User: The target is H/ACA RNA-protein complex component Gar1, from the Asgard group.

Target sequence: MERERIKKLGAVEYFTDLGHAIVHDPPKLPKIGSNVVTERMEHIGKIADIFGPVKSPYVSIRIKPQYKETIEVDTTLYVIDRKPPNVRQRKKSYSHKYSKAIKK

Starting nanobody, numbered sequentially along the chain: QVQLVESGGGLVRTGGSLRLSCAASGSLSDLFYFWWYRQAPGLQREWIATIANEDFITYASSVEGRFTGSRENEETVYLYLNNLEPEDTAVYYCEVVDFRLEESYWGQGTQVTVSS

Co-folded model of the target and the binder:
């Protein structure tokens, strides 16, 4: 079974007043809610919105607080393009959704 | 709990090669990835490679072309160290980050020593 794909989103063009990063005209439109990463796979945020002209859309990325000072204009971002599972972890997959809370 | 076991370190001569491995076990979600770092004595820990999947592996410039990462399966990654030089001497660490649980786990490290 093929794993998810990591697709180039584009370089940050500017930031909004809310601190979202904006990427213009990505090669492929992402899905809202998709995880956004850097080239090193730092998990910097998620796709928040898609707006603007149909032929040249803008994509808004909500940035996690710890990355707001490190993501700059021209930083290249990528999106994790997950395919849905065929069956929930077709093997013995039910352990893959963990009860463990986020620590920290 | 999640445990990482690194292995494959050792003593090699300049120009030699090693294969490091990192195996994760425990309660990981379906969305997690691996990083390799190294730390030489007296220096800060240095990122050297990120291994997401077969088609997305990135390297620090200091090792690109000499080191190659791979992901054998969901829970095991390798780092092939080629053309080793004394400057590569360090403890090599593996990190796994679970993107759903937002948790990070580290191994205890494996020593690589490159003699001239």
């Amino acid at each position: 079974m093929e794993r998810e794909r990591i697709k180039k989103l584009g370089a940050v063009e500017y930031f909004t007043d809310l601190g979202h990063a904006i990427v213009h005209d990505p090669p492929k439109l992402p899905k809202i809610g998709s995880n956004v990463v850097t080239e090193r796979m730092e998990h910097i945020g998620k796709i928040a919105d898609i707006f603007g002209p149909v032929k040249s859309p803008y994509v808004s990325i909500r940035i996690k607080p710890q990355y707001k000072e490190t993501i700059e204009v021209d930083t290249t971002l990528y999106v994790i393009d997950r395919k849905p599972p065929n069956v929930r972890q077709r093997k013995k997959s039910y352990s893959h959704k963990y009860s463990k809370a986020i620590k920290k | 709990q999640v445990q990482l076991v690194e292995s494959g370190g050792g003593l090699v001569r300049t120009g030699g090669s090693l294969r490091l491995s990192c195996a994760a076990s425990g309660s990981l979600s379906d969305l997690f990835y691996f990083w390799w770092y190294r730390q030489a004595p007296g220096l800060q820990r240095e990122w050297i490679a990120t291994i997401a999947n077969e088609d997305f592996i990135t390297y620090a410039s200091s090792v690109e072309g000499r080191f190659t990462g791979s992901r054998e399966n969901e829970e095991t990654v390798y780092l092939y160290l080629n053309n080793l030089e004394p400057e590569d001497t360090a403890v090599y660490y593996c990190e796994v980050v679970d993107f759903r649980l937002e948790e990070s786990y580290w191994g205890q490290g494996t020593q690589v020593t490159v003699s001239s």

Expert: However plausible they seem, the structures and binding effects described here are all computed, not measured.

User: What do L28V and Y33S do together in the binder's CDR1?

Expert: The mutant ranks far lower, with no reliable binding pose. L28 has no lasting contact, but Y33 hydrogen-bonds to the target's E4 and lies against E4, M41 and I80. Serine is probably too small to replace that ring, though the paired changes leave the cause uncertain.

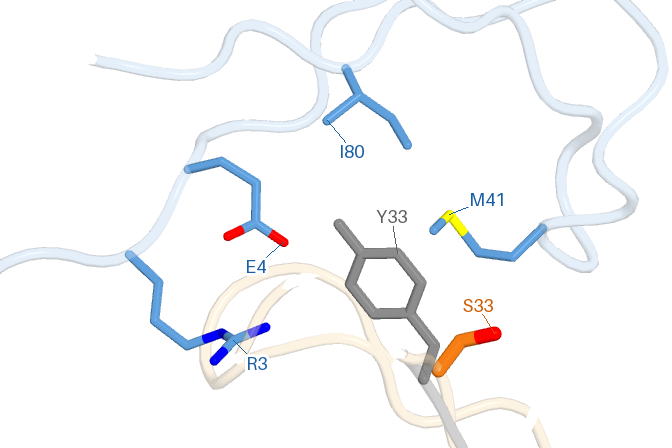
Y33S overlaid on the earlier pose near target R3, E4, M41 and I80, with the old side chain gray, the new one orange and target residues blue. Dashes in these pictures mark polar contacts in a single prediction; the text goes by what most predictions agree on, which may be fewer bonds.

User: How about D30L in CDR1 with L101N in CDR3?

Expert: They are predicted to weaken binding greatly. D30 forms a salt bridge with the target's R82, whereas leucine only grazes R3, E4 and R82. The pose moves, bringing binder L31 against target E4, and neither residue at 101 makes a stable contact. The lost charge pair is the likelier cause.

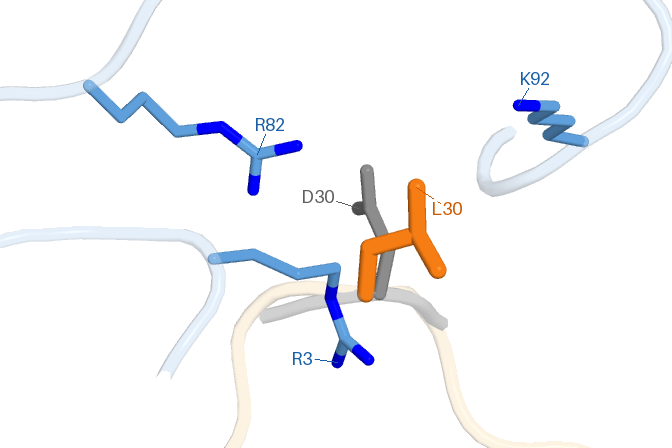
D30L near target R3, R82 and K92, with the old binder overlaid on the new pose.

User: And L101K alone?

Expert: It ranks about level with the starting design, which remains the working design. The pose adjusts, but neither leucine nor lysine holds on to the target, which may explain the indifference.

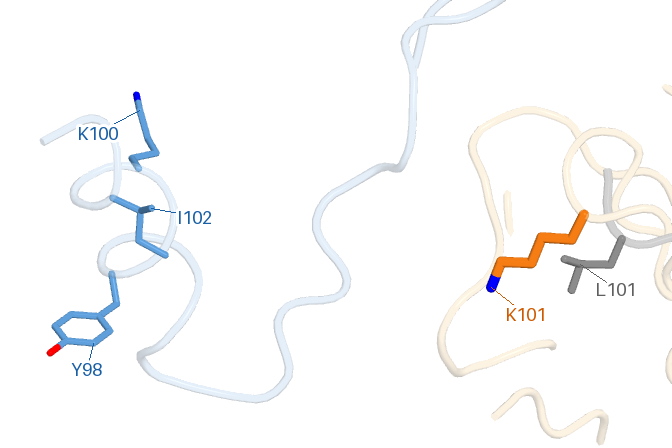
L101K with target Y98, K100 and I102.

User: What happens with Y33I?

Expert: This mutant comes out far behind in the prediction and cannot be placed with confidence. Isoleucine is hydrophobic, but lacks tyrosine's flat ring and its hydroxyl for bonding to target E4. Since serine offers a hydroxyl without the bulk, the two mutants suggest the site needs both.

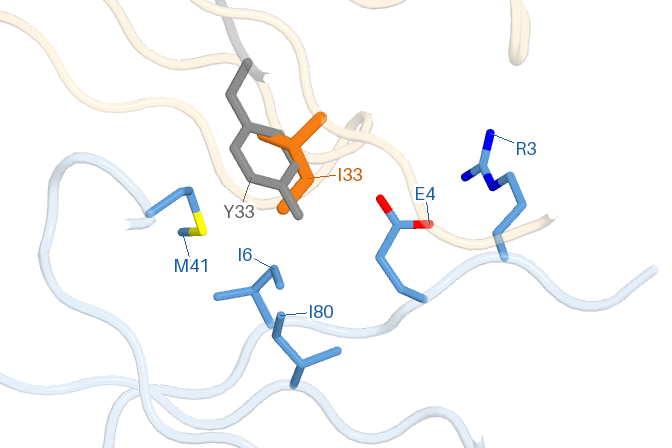
Y33I with target R3, E4, I6, M41 and I80.

User: What about S29D in CDR1 with Y105P in CDR3?

Expert: The pair is expected to reduce affinity sharply, and no dependable pose emerges. Neither original residue keeps in touch with the target, so contacts do not explain this. Proline might distort the backbone at the end of CDR3, but that is a guess.

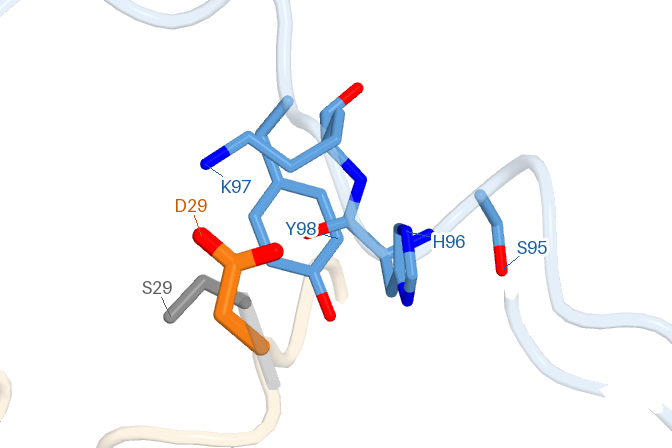
S29D overlaid on the earlier pose near target S95, H96, K97 and Y98.

User: How does L28W fare with T50I in CDR2?

Expert: The mutant is predicted to bind much worse, with its placement unresolved. T50 hydrogen-bonds to the backbone of target R40 and nestles against R40 and M41, and isoleucine has no hydroxyl to make that bond. L28 has no contact to lose, but a bulky tryptophan there could also contribute.

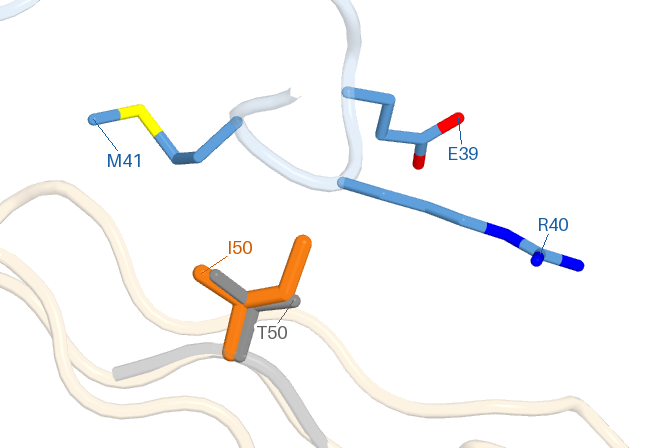
T50I overlaid on the earlier pose near target E39, R40 and M41.

User: What does S27Y do in CDR1?

Expert: It leaves predicted binding essentially unchanged and is not kept. Although the pose moves, neither serine nor tyrosine settles against the target, so the added ring seems to find no partner.

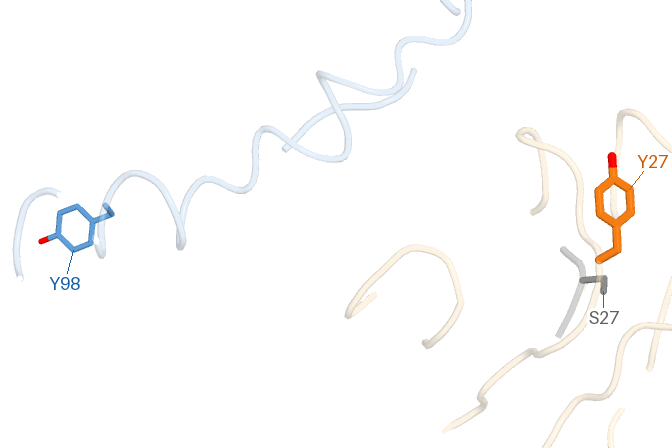
S27Y with target Y98.

User: And D30L by itself?

Expert: It ranks far lower, with no trustworthy pose. Leucine at 30 is therefore enough for a large predicted loss without L101N, plausibly because it cannot replace aspartate's salt bridge to target R82.

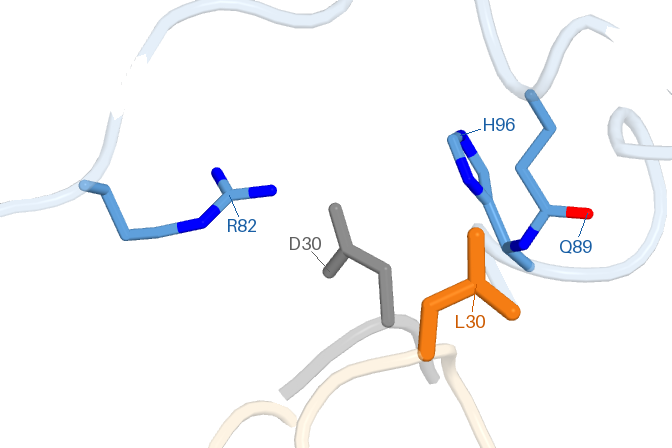
D30L overlaid on the earlier pose near target R82, Q89 and H96.

User: What about F56N in CDR2 with Y105W?

Expert: Together they come out far behind in the prediction. F56 covers the target's I6, E39, M41 and Y78. The binder now adopts another pose, where N56 hydrogen-bonds to the M41 backbone and rests against P85. Position 105 has no lasting contact either way, so losing the ring over a largely hydrophobic patch is the more likely explanation.

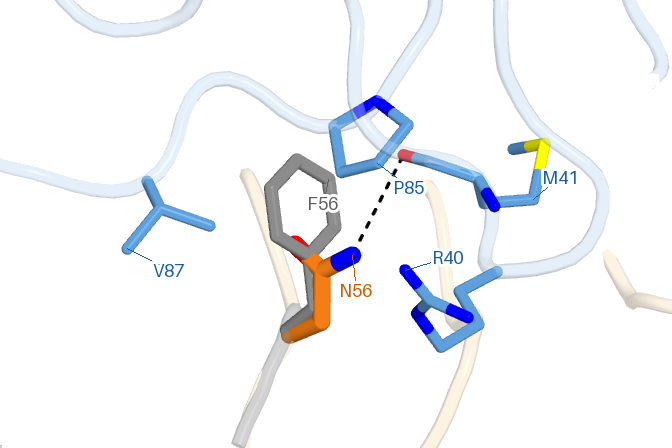
F56N near target R40, M41, P85 and V87, with the old binder overlaid on the new pose.

User: What is the effect of W35Y in CDR1?

Expert: It is predicted to strengthen binding, and the mutant becomes the working design. W35 hydrogen-bonds to the backbone of target R40 and leans on M41. Tyrosine still leans on M41 but bonds to that residue's backbone instead. The pose shifts and binder F56 loses touch with target E39, yet the smaller ring apparently suits this loop better.

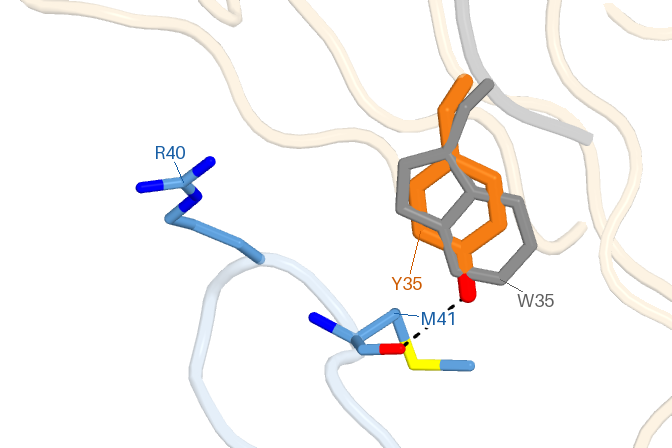
W35Y with target R40 and M41.

User: On that design, what does R100Y do in CDR3?

Expert: It is expected to reduce affinity substantially. R100 sits near the target's R82, another positive charge, while tyrosine lies against P85. In the shifted pose, binder Y33 leaves target I80, and Y35 gives up M41 for a bond to the R40 backbone. Binder F56 regains target E39, but the disturbed core seems to outweigh both that and any relief from repulsion.

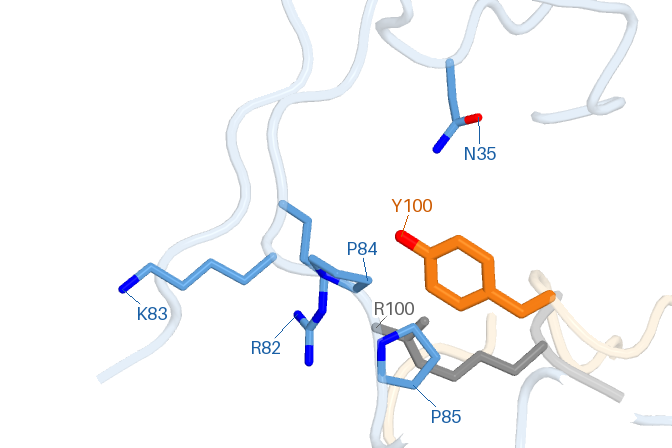
R100Y near target N35, R82, K83, P84 and P85, with the old binder overlaid on the new pose.

User: And L31G in CDR1 with E102D in CDR3?

Expert: This mutant ranks lower than the working design, and its pose moves. L31 rests against target R82, which glycine hardly reaches. E102 has a salt bridge to target K64, and aspartate preserves it. That points toward the missing leucine, although neither change is tested separately.

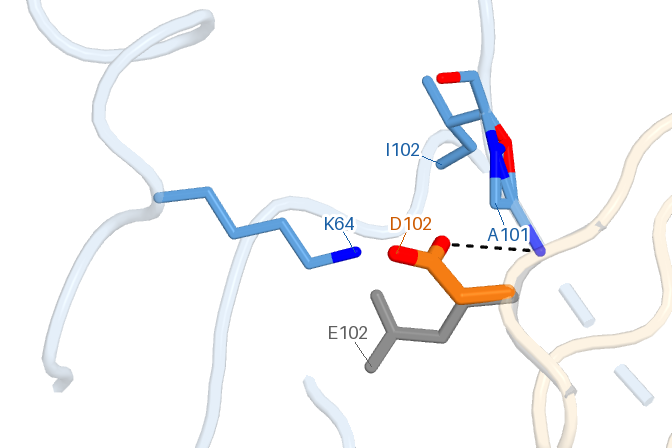
E102D near target K64, A101 and I102, with the old binder overlaid on the new pose.

User: What about F56Y with R100Q?

Expert: The mutant comes out ahead in the prediction, and both changes enter the working design. Y56 stays against target I6 and M41, loses Y78 and adds a hydrogen bond to the E39 backbone, which binder T58 stops bonding to. Q100 removes the positive charge near target R82 and just brushes P85 and V87. Binder F99 also trades target M41 for N35. The new bond, the reduced repulsion or both could account for the gain.

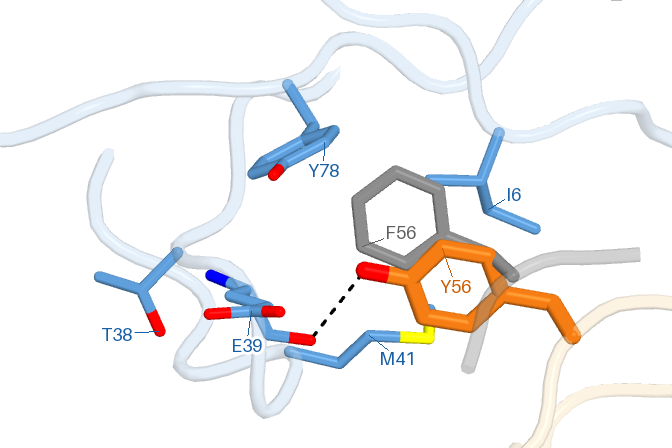
F56Y with target I6, T38, E39, M41 and Y78.

User: How does D30Q do on this background?

Expert: It is predicted to bind far worse, with no convincing pose. D30 now lies against target P85, so a broken salt bridge is not the whole story at this position. Leucine and glutamine are both larger and uncharged, suggesting that a short, acidic side chain suits this basic stretch of the target.

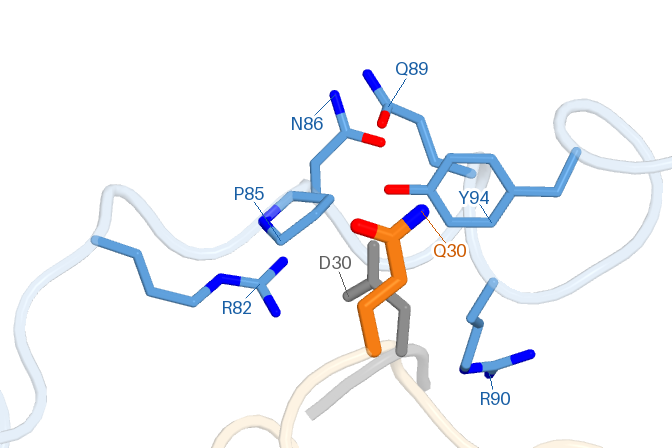
D30Q overlaid on the earlier pose near target R82, P85, N86, Q89, R90 and Y94.

User: And Q100F?

Expert: It ranks much lower. Where glutamine skims target P85 and V87, phenylalanine settles against Y98. The pose shifts, and binder E102 loses its salt bridge to target K64. As with tyrosine, a ring here appears to gain a local contact at the expense of others.

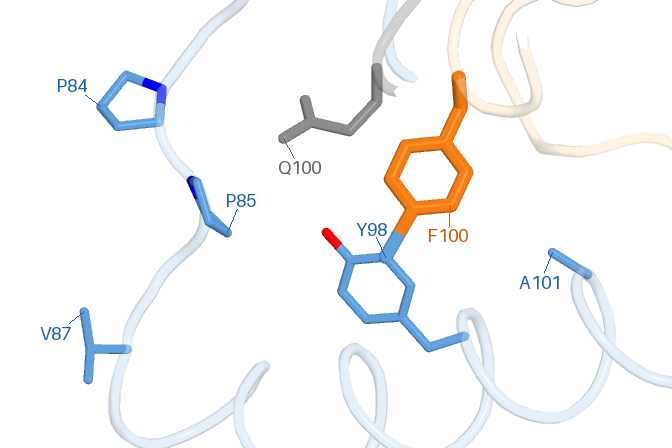
Q100F with target P84, P85, V87, Y98 and A101.

User: What does Y35K do?

Expert: It is expected to reduce affinity severely, and the binder has no well-defined pose. Y35 lies against target M41 and bonds to its backbone. Lysine lacks the ring that tryptophan and tyrosine share and would put a positive charge near target R40, either of which could explain the loss.

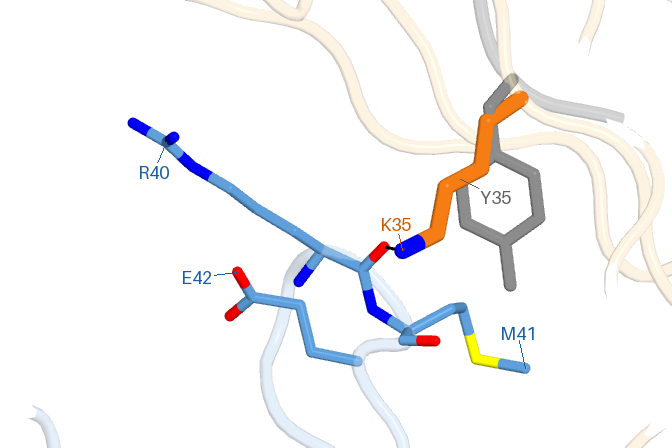
Y35K overlaid on the earlier pose near target R40, M41 and E42.

User: Which design is best overall, and what does this target want from a binder?

Expert: The design carrying W35Y, F56Y and R100Q ranks highest, ahead of the start and with a confidently predicted interface.

Final sequence: QVQLVESGGGLVRTGGSLRLSCAASGSLSDLFYFYWYRQAPGLQREWIATIANEDYITYASSVEGRFTGSRENEETVYLYLNNLEPEDTAVYYCEVVDFQLEESYWGQGTQVTVSS

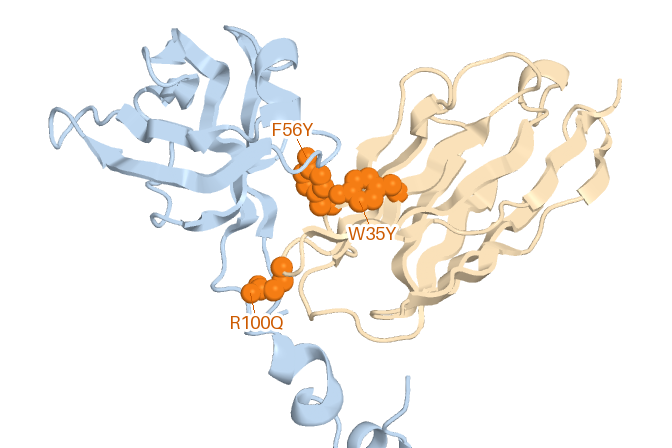
The final complex, with the target pale blue, the binder pale orange and side chains that differ from the start as orange spheres.

The predictions favor a binder that surrounds target M41 with aromatic and small side chains while hydrogen-bonding to the backbone from E39 to M41. Binder Y33, Y35, T50, A52 and Y56 do this together, with Y33 also bonding to target E4. Tyrosine is favored at 33 and 35, while a ring at 56 and threonine at 50 are supported only by paired changes. Binder W47 lies against target R40, and F99 covers N35, V37, H43 and I80, though neither position is varied.

Around that core, the predictions favor aspartate at binder position 30, probably leucine at 31, and possibly a neutral, polar residue such as glutamine at 100. Binder E74 and E102 supply acidic partners for target R3 and K64. They disfavor isoleucine at 33, lysine at 35, leucine or glutamine at 30, and aromatic rings at 100, whose new contacts come at the cost of existing ones.